# A nanobody against an acidic helical surface of PhoU

A surface crowded with carboxylates poses a chemical problem: a binder must displace the water around them and repay that cost with well-placed partners. The site studied here, on the phosphate-specific transport system accessory protein PhoU, combined an aspartate-rich helical stretch, an adjoining loop and a second helical patch of small, mostly polar residues. All structures were computed models, and all binding outcomes were predicted from them rather than measured.

Target sequence: MNTVTEQQHTLRRYDKELIKLKNQVEKMGEHVSSQIDLVVDQLDDSPQTMDFEEVFENDISINGMEVKASKTVIRLLAKQAPVGKDLRFIIAVSRIVSELERIGDEVVTIAHSFEEHARPSPCIDNAIEVSVTGLMSSAKNLLDRALLAAHNEDIETAANMMEKHLHKEGTYYQDAEKLVGCIKEHHESLDESFTAALQVNSLKRICDHICNICEHSVFLVSGEDIRHQDDEQD

Starting nanobody (VHH) sequence: QVQLQESGGGLVQPGGSLRLSCAASGFLSSFRSLRWYRQAPGEEREFVAFINNRTGKINYADSVKGRFTISRDNGKNTLYLQMNSLKPEDTAVYFCVARDDFMRDSWGQGTQVTVSS

The predicted pose of the binder on its target:
Amino acid sequence: MNTVTEQQHTLRRYDKELIKLKNQVEKMGEHVSSQIDLVVDQLDDSPQTMDFEEVFENDISINGMEVKASKTVIRLLAKQAPVGKDLRFIIAVSRIVSELERIGDEVVTIAHSFEEHARPSPCIDNAIEVSVTGLMSSAKNLLDRALLAAHNEDIETAANMMEKHLHKEGTYYQDAEKLVGCIKEHHESLDESFTAALQVNSLKRICDHICNICEHSVFLVSGEDIRHQDDEQD
Amino acid sequence: QVQLQESGGGLVQPGGSLRLSCAASGFLSSFRSLRWYRQAPGEEREFVAFINNRTGKINYADSVKGRFTISRDNGKNTLYLQMNSLKPEDTAVYFCVARDDFMRDSWGQGTQVTVSS
């Protein structure tokens, strides 16, 4: 009773749903990366006024994309019985989507903190070379690299990013440490310095989520969960 | 470190025009935003014009709005400042400034603009 044509249509529907899921996570990644740019642009472009309305509207879209991708994951798991690398892909994407939504939440938190407080204290002014705004742009660059590595199944890049995160290496981590040192040494306004420290902590959580995206992309390709192996190598 | 070099300055009569150019050792399109500043003798550096490379948003200081135009030519890798209806108050050294994705500024050496009758 099954024909070659019926089997070909079933395989085309399955492949179409997998491509749809891939496109959904990529679009969501672009929206989260753009959300960071929206905040940075407000801080860079307009020294007089800040308007984060587009950031908050974009966050609604990000949350909708998470729900939509989760429905596609459920549909694939329930109806297609995926195995092997396809199953790892669906699971990895489900996890990456969660990490992306959490990054979006942290970006919104940072935007709200800028609404509630003026730009960073004079301690941040000494960091004309380093600022919370500059760290946000650096975190966006890390996110974009992690997402590109996931798209290309580039285990080497993903693992290198995980190693640099573990050892606090690279431009982002050097700049973050410099900014924290500046806050400790130049705390002329305790409230502003505390607010900047909370913003840096939110950025640390963003980078933790970026590292998790790298871990999930490695799981997709290798079938290994290596998040705990790096901790044990010490 | 990127290097920036301004050119096109000189002496001009009031009401005249000049076009400043800024060349870079790296691609100007790779920077987040580009700016012009100026500094008159004995004064602090003053913002003149801004362009965001990502969004294309442009801003001007109120003192130059309607007279100056910032633009970028990707093919020539050059930032421009077209200055029209020049006034003696516009006399200054003009600096090209490029801001990278890490919010770090690179400054040019400056070019002198003198507006006098």

Residues were numbered sequentially along each chain, not by an antibody scheme. Each mutant was compared with its parent, the best design at that point.

## CDR2 and CDR3 across the site

The first mutant carried tyrosine in place of Phe50 and lysine in place of Arg54. Phe50 had rested on target Asp44 and Asp45, while Arg54 had formed salt bridges with target Asp37 and Asp41. This variant showed far poorer predicted binding. It could not be placed reliably on the target, and neither change could be blamed alone.

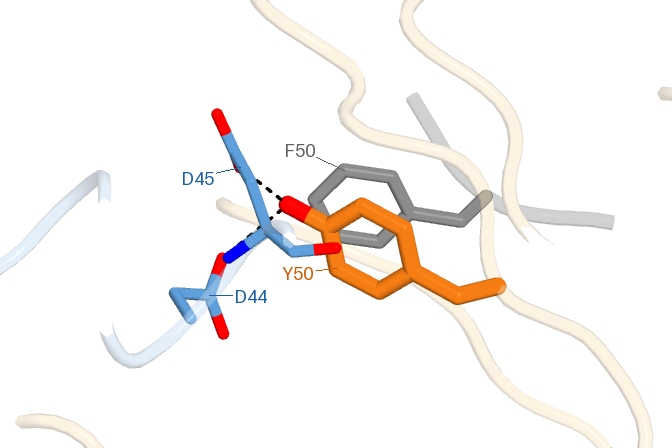
Tyrosine (orange) in place of binder Phe50 (gray), beside target Asp44 and Asp45 (blue). Each close-up shows one of several predicted models, with close polar atoms joined by dashes; the discussion ignores those that don't recur across predictions.

Next came glutamate in place of Asn52, which had hydrogen-bonded to target Asp41 and Asp45, and tryptophan in place of Phe102, which had lain against target Ser138. With these changes, the complex was predicted to form far less readily. No dependable arrangement emerged. Charge repulsion at position 52 and added bulk at 102 were both plausible causes.

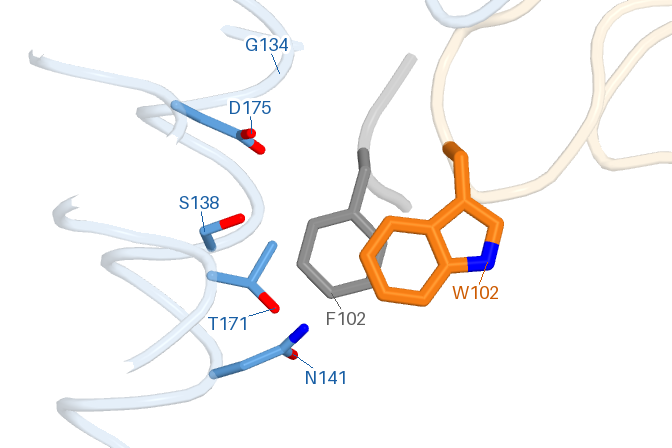
Tryptophan in place of binder Phe102, near target Gly134, Ser138 and Asn141.

Glutamate in place of Phe50 and arginine in place of Asn52 altered residues that together had contacted target Asp41, Asp44 and Asp45. Here the changes greatly lowered predicted binding. The binder's position became uncertain, perhaps because glutamate faced like charges or arginine lacked room. The starting design remained the parent.

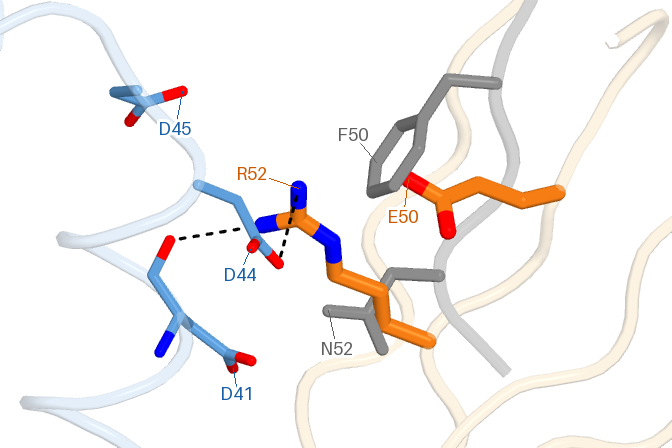
Glutamate in place of binder Phe50 and arginine in place of Asn52, with target Asp41, Asp44 and Asp45.

Lysine was put in place of Arg99, a CDR3 residue salt-bridged to target Asp44. The predicted effect on binding was positive, and the change was kept. Lys99 lay against Asp44, and binder Met103 gained contact with target Val40. The smaller charged group may have let the loop settle more closely.

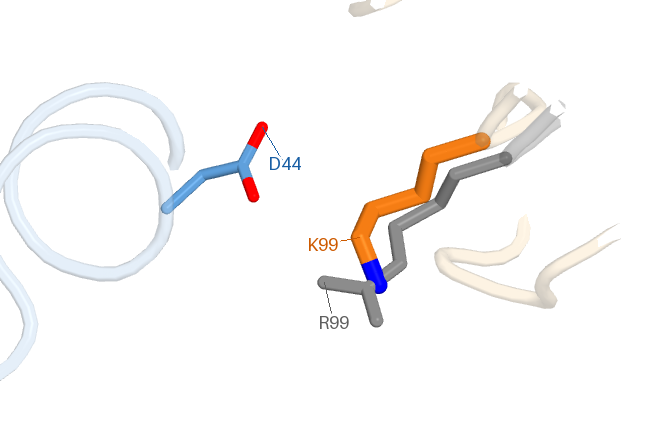
Lysine in place of binder Arg99, beside target Asp44.

Asparagine in place of Phe50, which had covered target Asp44 and Asp45, was combined with isoleucine in place of Arg104, which had paired with target Asp175. The variant showed better predicted binding and became the parent. Asn50 only grazed Asp45, and Ile104 had no lasting contact. Elsewhere, binder Phe47 met target Pro47, binder Asn59 met target Ser46, and Lys99 formed a salt bridge to Asp44, although binder Ser33 lost its hydrogen bond there. Closer seating on the target loop may have helped, but neither change could be credited separately.

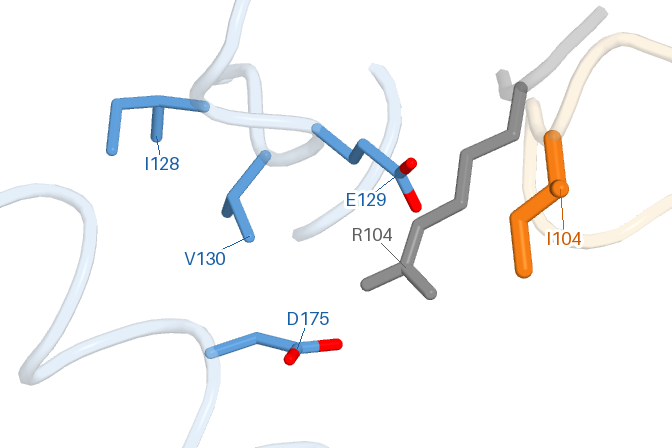
Isoleucine in place of binder Arg104, with target Ile128, Glu129, Val130 and Asp175.

Glutamine was then put in place of Asp105, which had made no persistent target contact. With this change, the complex was expected to form more readily, and Gln105 was carried forward. It brushed target Asp125, and binder Ser33 regained its hydrogen bond to target Asp44. Removing a negative charge near an acidic surface probably eased repulsion.

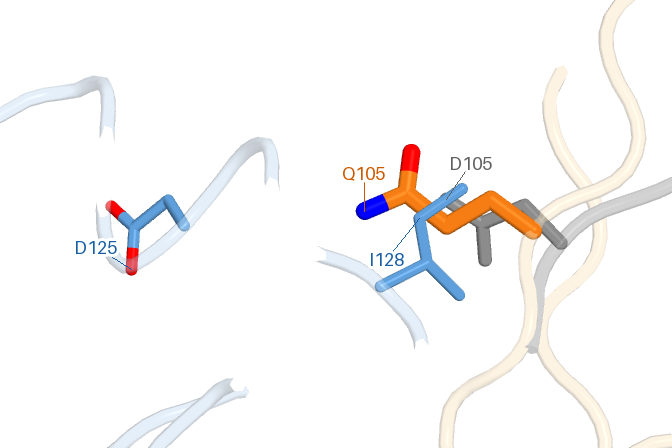
Glutamine in place of binder Asp105, near target Asp125 and Ile128.

## Contacts along the two helical patches

Aspartate in place of Phe102 removed a ring that in this parent rested on target Ser138 and Asn141. Here the change lowered predicted binding. Asp102 hydrogen-bonded to Asn141, but this apparently did not repay the lost packing and added negative charge.

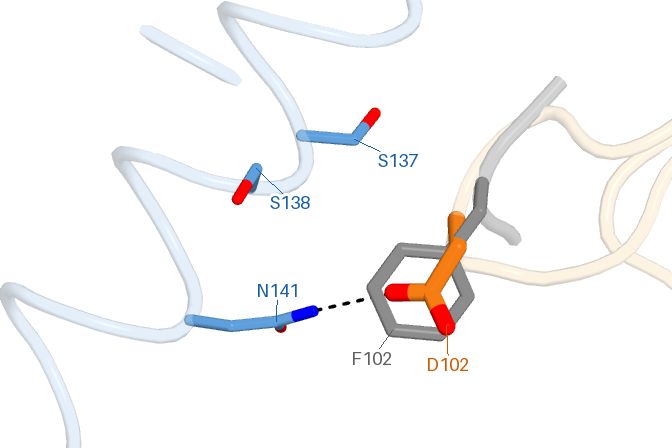
Aspartate in place of binder Phe102, with target Ser137, Ser138 and Asn141.

Tyrosine was put in place of Arg54, which now lay along target Asp37 and formed a salt bridge with target Asp41. The computed outlook for binding was strongly negative. No reliable complex was obtained. A rigid, neutral ring probably could not substitute for a flexible cation among these carboxylates.

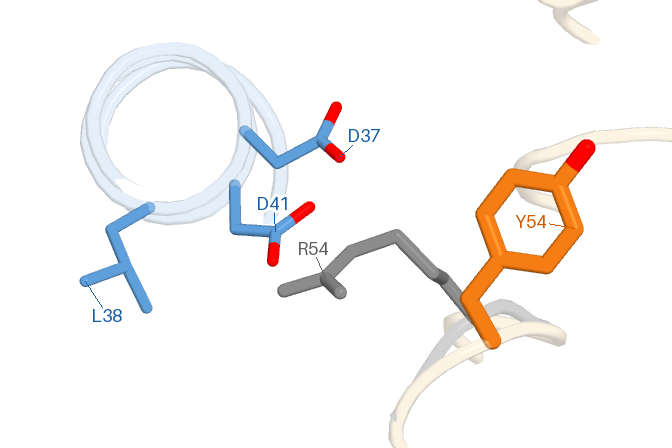
Tyrosine in place of binder Arg54, overlaid on the parent's pose, with target Asp37, Leu38 and Asp41.

Proline in place of Phe102 again altered the contact with target Ser138 and Asn141. This variant showed far poorer predicted binding. Its placement was unresolved. Proline both removed the aromatic surface and constrained the backbone, which may have distorted CDR3.

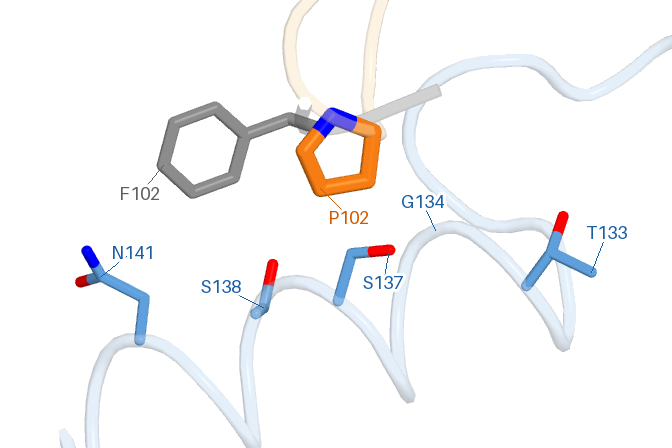
Proline in place of binder Phe102, overlaid on the parent's pose, with target Gly134, Ser138 and Asn141.

Serine was put in place of Asn50, which had lightly touched target Asp44 and Asp45. With serine there, the complex was predicted to form far less readily. Ser50 made no stable contact, binder Phe47 left target Pro47, and binder Asn59 left target Asp45 and Ser46. Asparagine may therefore have supported its neighbours' fit against the target loop.

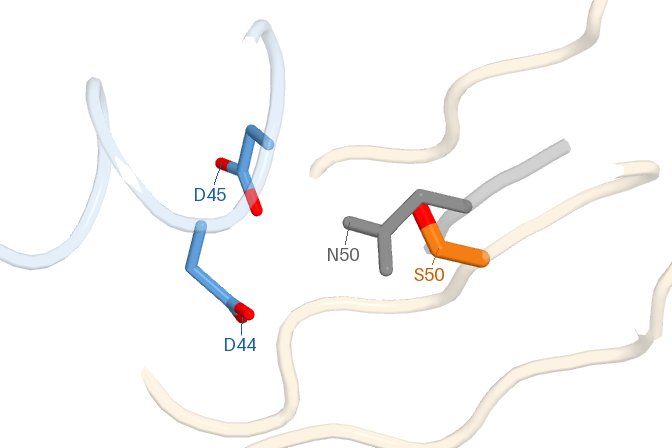
Serine in place of binder Asn50, near target Asp44 and Asp45.

Glycine in place of Asp101 altered a residue that had only skimmed target Ser137. Here the change sharply lowered predicted binding. The model gave no trustworthy orientation. So slight a contact did not explain the loss, although glycine may have loosened CDR3.

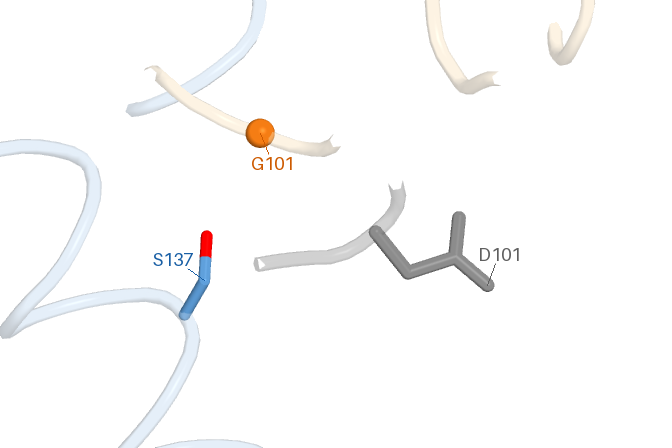
Glycine in place of binder Asp101, overlaid on the parent's pose, with target Ser137.

## Around target Asp37 and Asp41

Methionine was put in place of Arg32 in CDR1. The arginine had formed salt bridges with target Asp37 and Asp41, hydrogen-bonded to the Asp37 backbone and leaned on target Val40. The predicted effect on binding was strongly negative. No credible binding geometry remained, probably because methionine offered a nonpolar chain without the charge or hydrogen-bond donors.

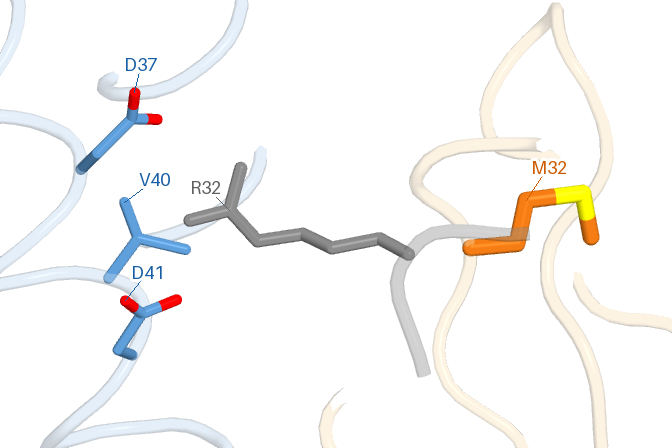
Methionine in place of binder Arg32, overlaid on the parent's pose, with target Asp37, Val40 and Asp41.

Histidine in place of Arg54 changed another partner of target Asp37 and Asp41. The variant showed poorer predicted binding. His54 touched both and hydrogen-bonded to Asp41, against which binder Thr55 also packed. Binder Arg35 gained a salt bridge to target Asp125, and binder Asn50 a hydrogen bond to the target Asp44 backbone, while Arg32 lost its backbone bond to Asp37. The gains apparently did not offset that loss and the exchange of a cation for a mostly neutral ring.

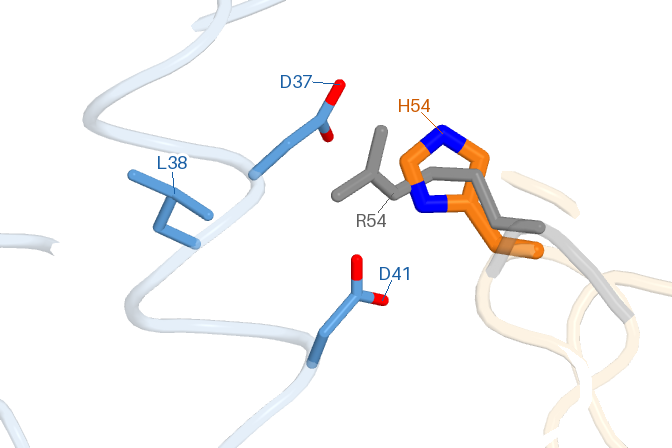
Histidine in place of binder Arg54, with target Asp37, Leu38 and Asp41.

Isoleucine in place of Thr55 accompanied glutamine in place of Asp101; the old residues had grazed target Asp41 and Ser137, respectively. With both changes, the complex was expected to form far less readily. Ile55 pressed on Asp41, Gln101 still skimmed Ser137, and binder Lys57 packed and paired with target Asp45. However, binder Asn52 lost its hydrogen bond to Asp45, and binder Phe47 and Asn59 parted from target Pro47 and Ser46. Either change might have shifted the binder off that loop.

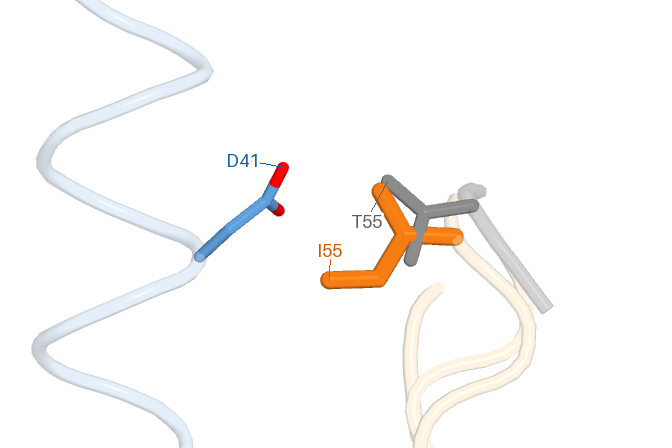
Isoleucine in place of binder Thr55, beside target Asp41.

Lysine in place of Arg54, the residue contacting target Asp37 and Asp41, was next made alone. Here the change lowered predicted binding. Lys54 scarcely reached Asp37 and made no salt bridge to Asp41, suggesting that arginine's reach and broad guanidinium group mattered as well as its charge.

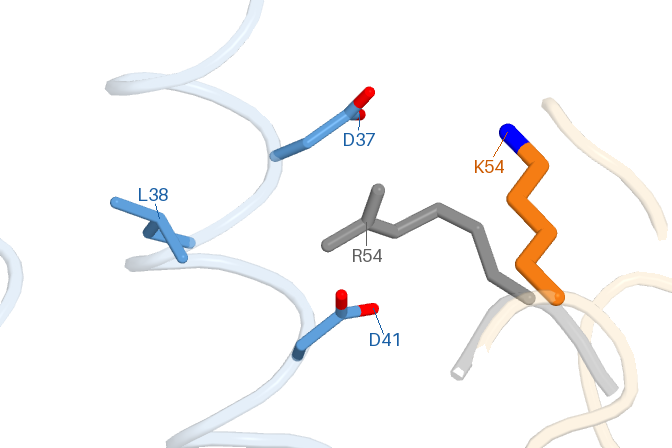
Lysine in place of binder Arg54, with target Asp37, Leu38 and Asp41.

## CDR3 near target Asp44 and Asp125

Arginine in place of Lys99 and aspartate in place of Gln105 restored two starting residues. Lys99 had formed a salt bridge with target Asp44, and Gln105 had brushed target Asp125. The computed outlook for binding was strongly negative. Arg99 kept the bridge, while Asp105 had no sustained contact. Renewed charge repulsion may have contributed.

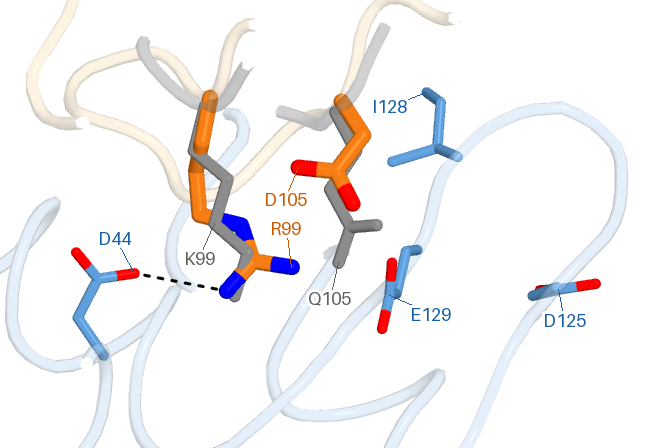
Arginine in place of binder Lys99 and aspartate in place of Gln105, with target Asp44 and Asp125.

Arginine alone was put in place of Lys99, the partner of target Asp44. This variant showed poorer predicted binding. The salt bridge persisted, so the contacts did not explain the preference for lysine. The loss was smaller than in the double mutant, implying a separate cost for Asp105.

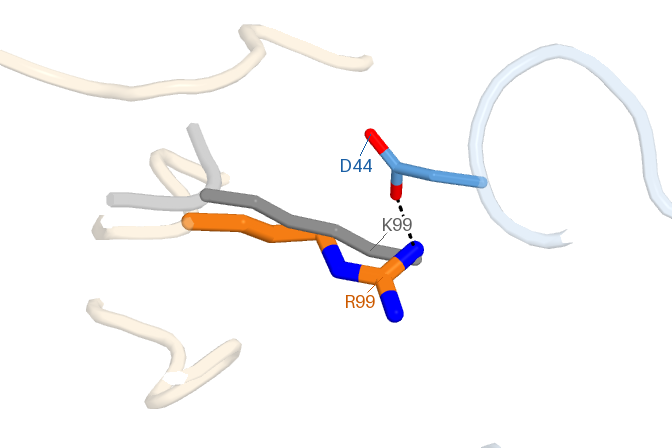
Arginine in place of binder Lys99, beside target Asp44.

## The interface as a whole

The best design carried asparagine in place of Phe50, lysine in place of Arg99, isoleucine in place of Arg104 and glutamine in place of Asp105. Its predicted binding was far better than that of the starting nanobody, and its interface was modelled with confidence.

Final sequence: QVQLQESGGGLVQPGGSLRLSCAASGFLSSFRSLRWYRQAPGEEREFVANINNRTGKINYADSVKGRFTISRDNGKNTLYLQMNSLKPEDTAVYFCVAKDDFMIQSWGQGTQVTVSS

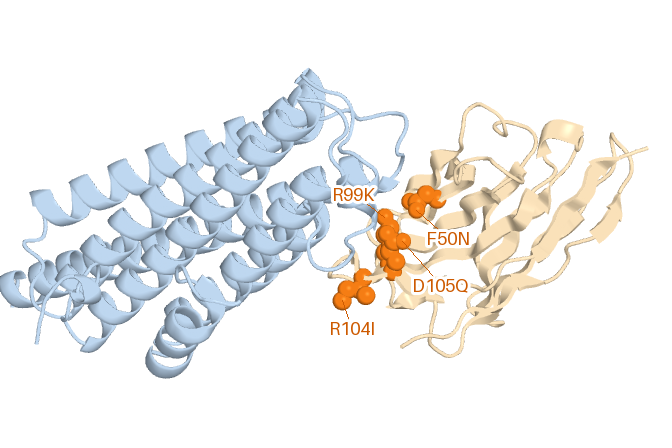
The final complex, with the target pale blue, the binder pale orange and the side chains that differ from the start as orange spheres.

The predictions favored cations and hydrogen-bond donors of particular shapes along the acidic helix. Arginine was preferred at binder positions 32 and 54, facing target Asp37 and Asp41, and lysine at 99, facing target Asp44. Binder Ser33 and Arg35, never varied, also held Asp44, while binder Asn52 linked target Asp41 and Asp45.

Packing flanked this polar core. Phenylalanine was favored at binder position 102, against target Ser138 and Asn141, beside a Met103 that spanned both helical patches. Asparagine at binder position 50 accompanied the seating of Phe47 and Asn59 on the target loop, and neutral glutamine was preferred to aspartate at 105.

The predictions argued against replacing Arg32 or Arg54, shortening Asn50 to serine, or putting glycine at 101 or proline or aspartate at 102. Net charge alone was a poor guide, since both mutants that removed Asp101 fared far worse, and new contacts did not reliably compensate for disturbing established ones.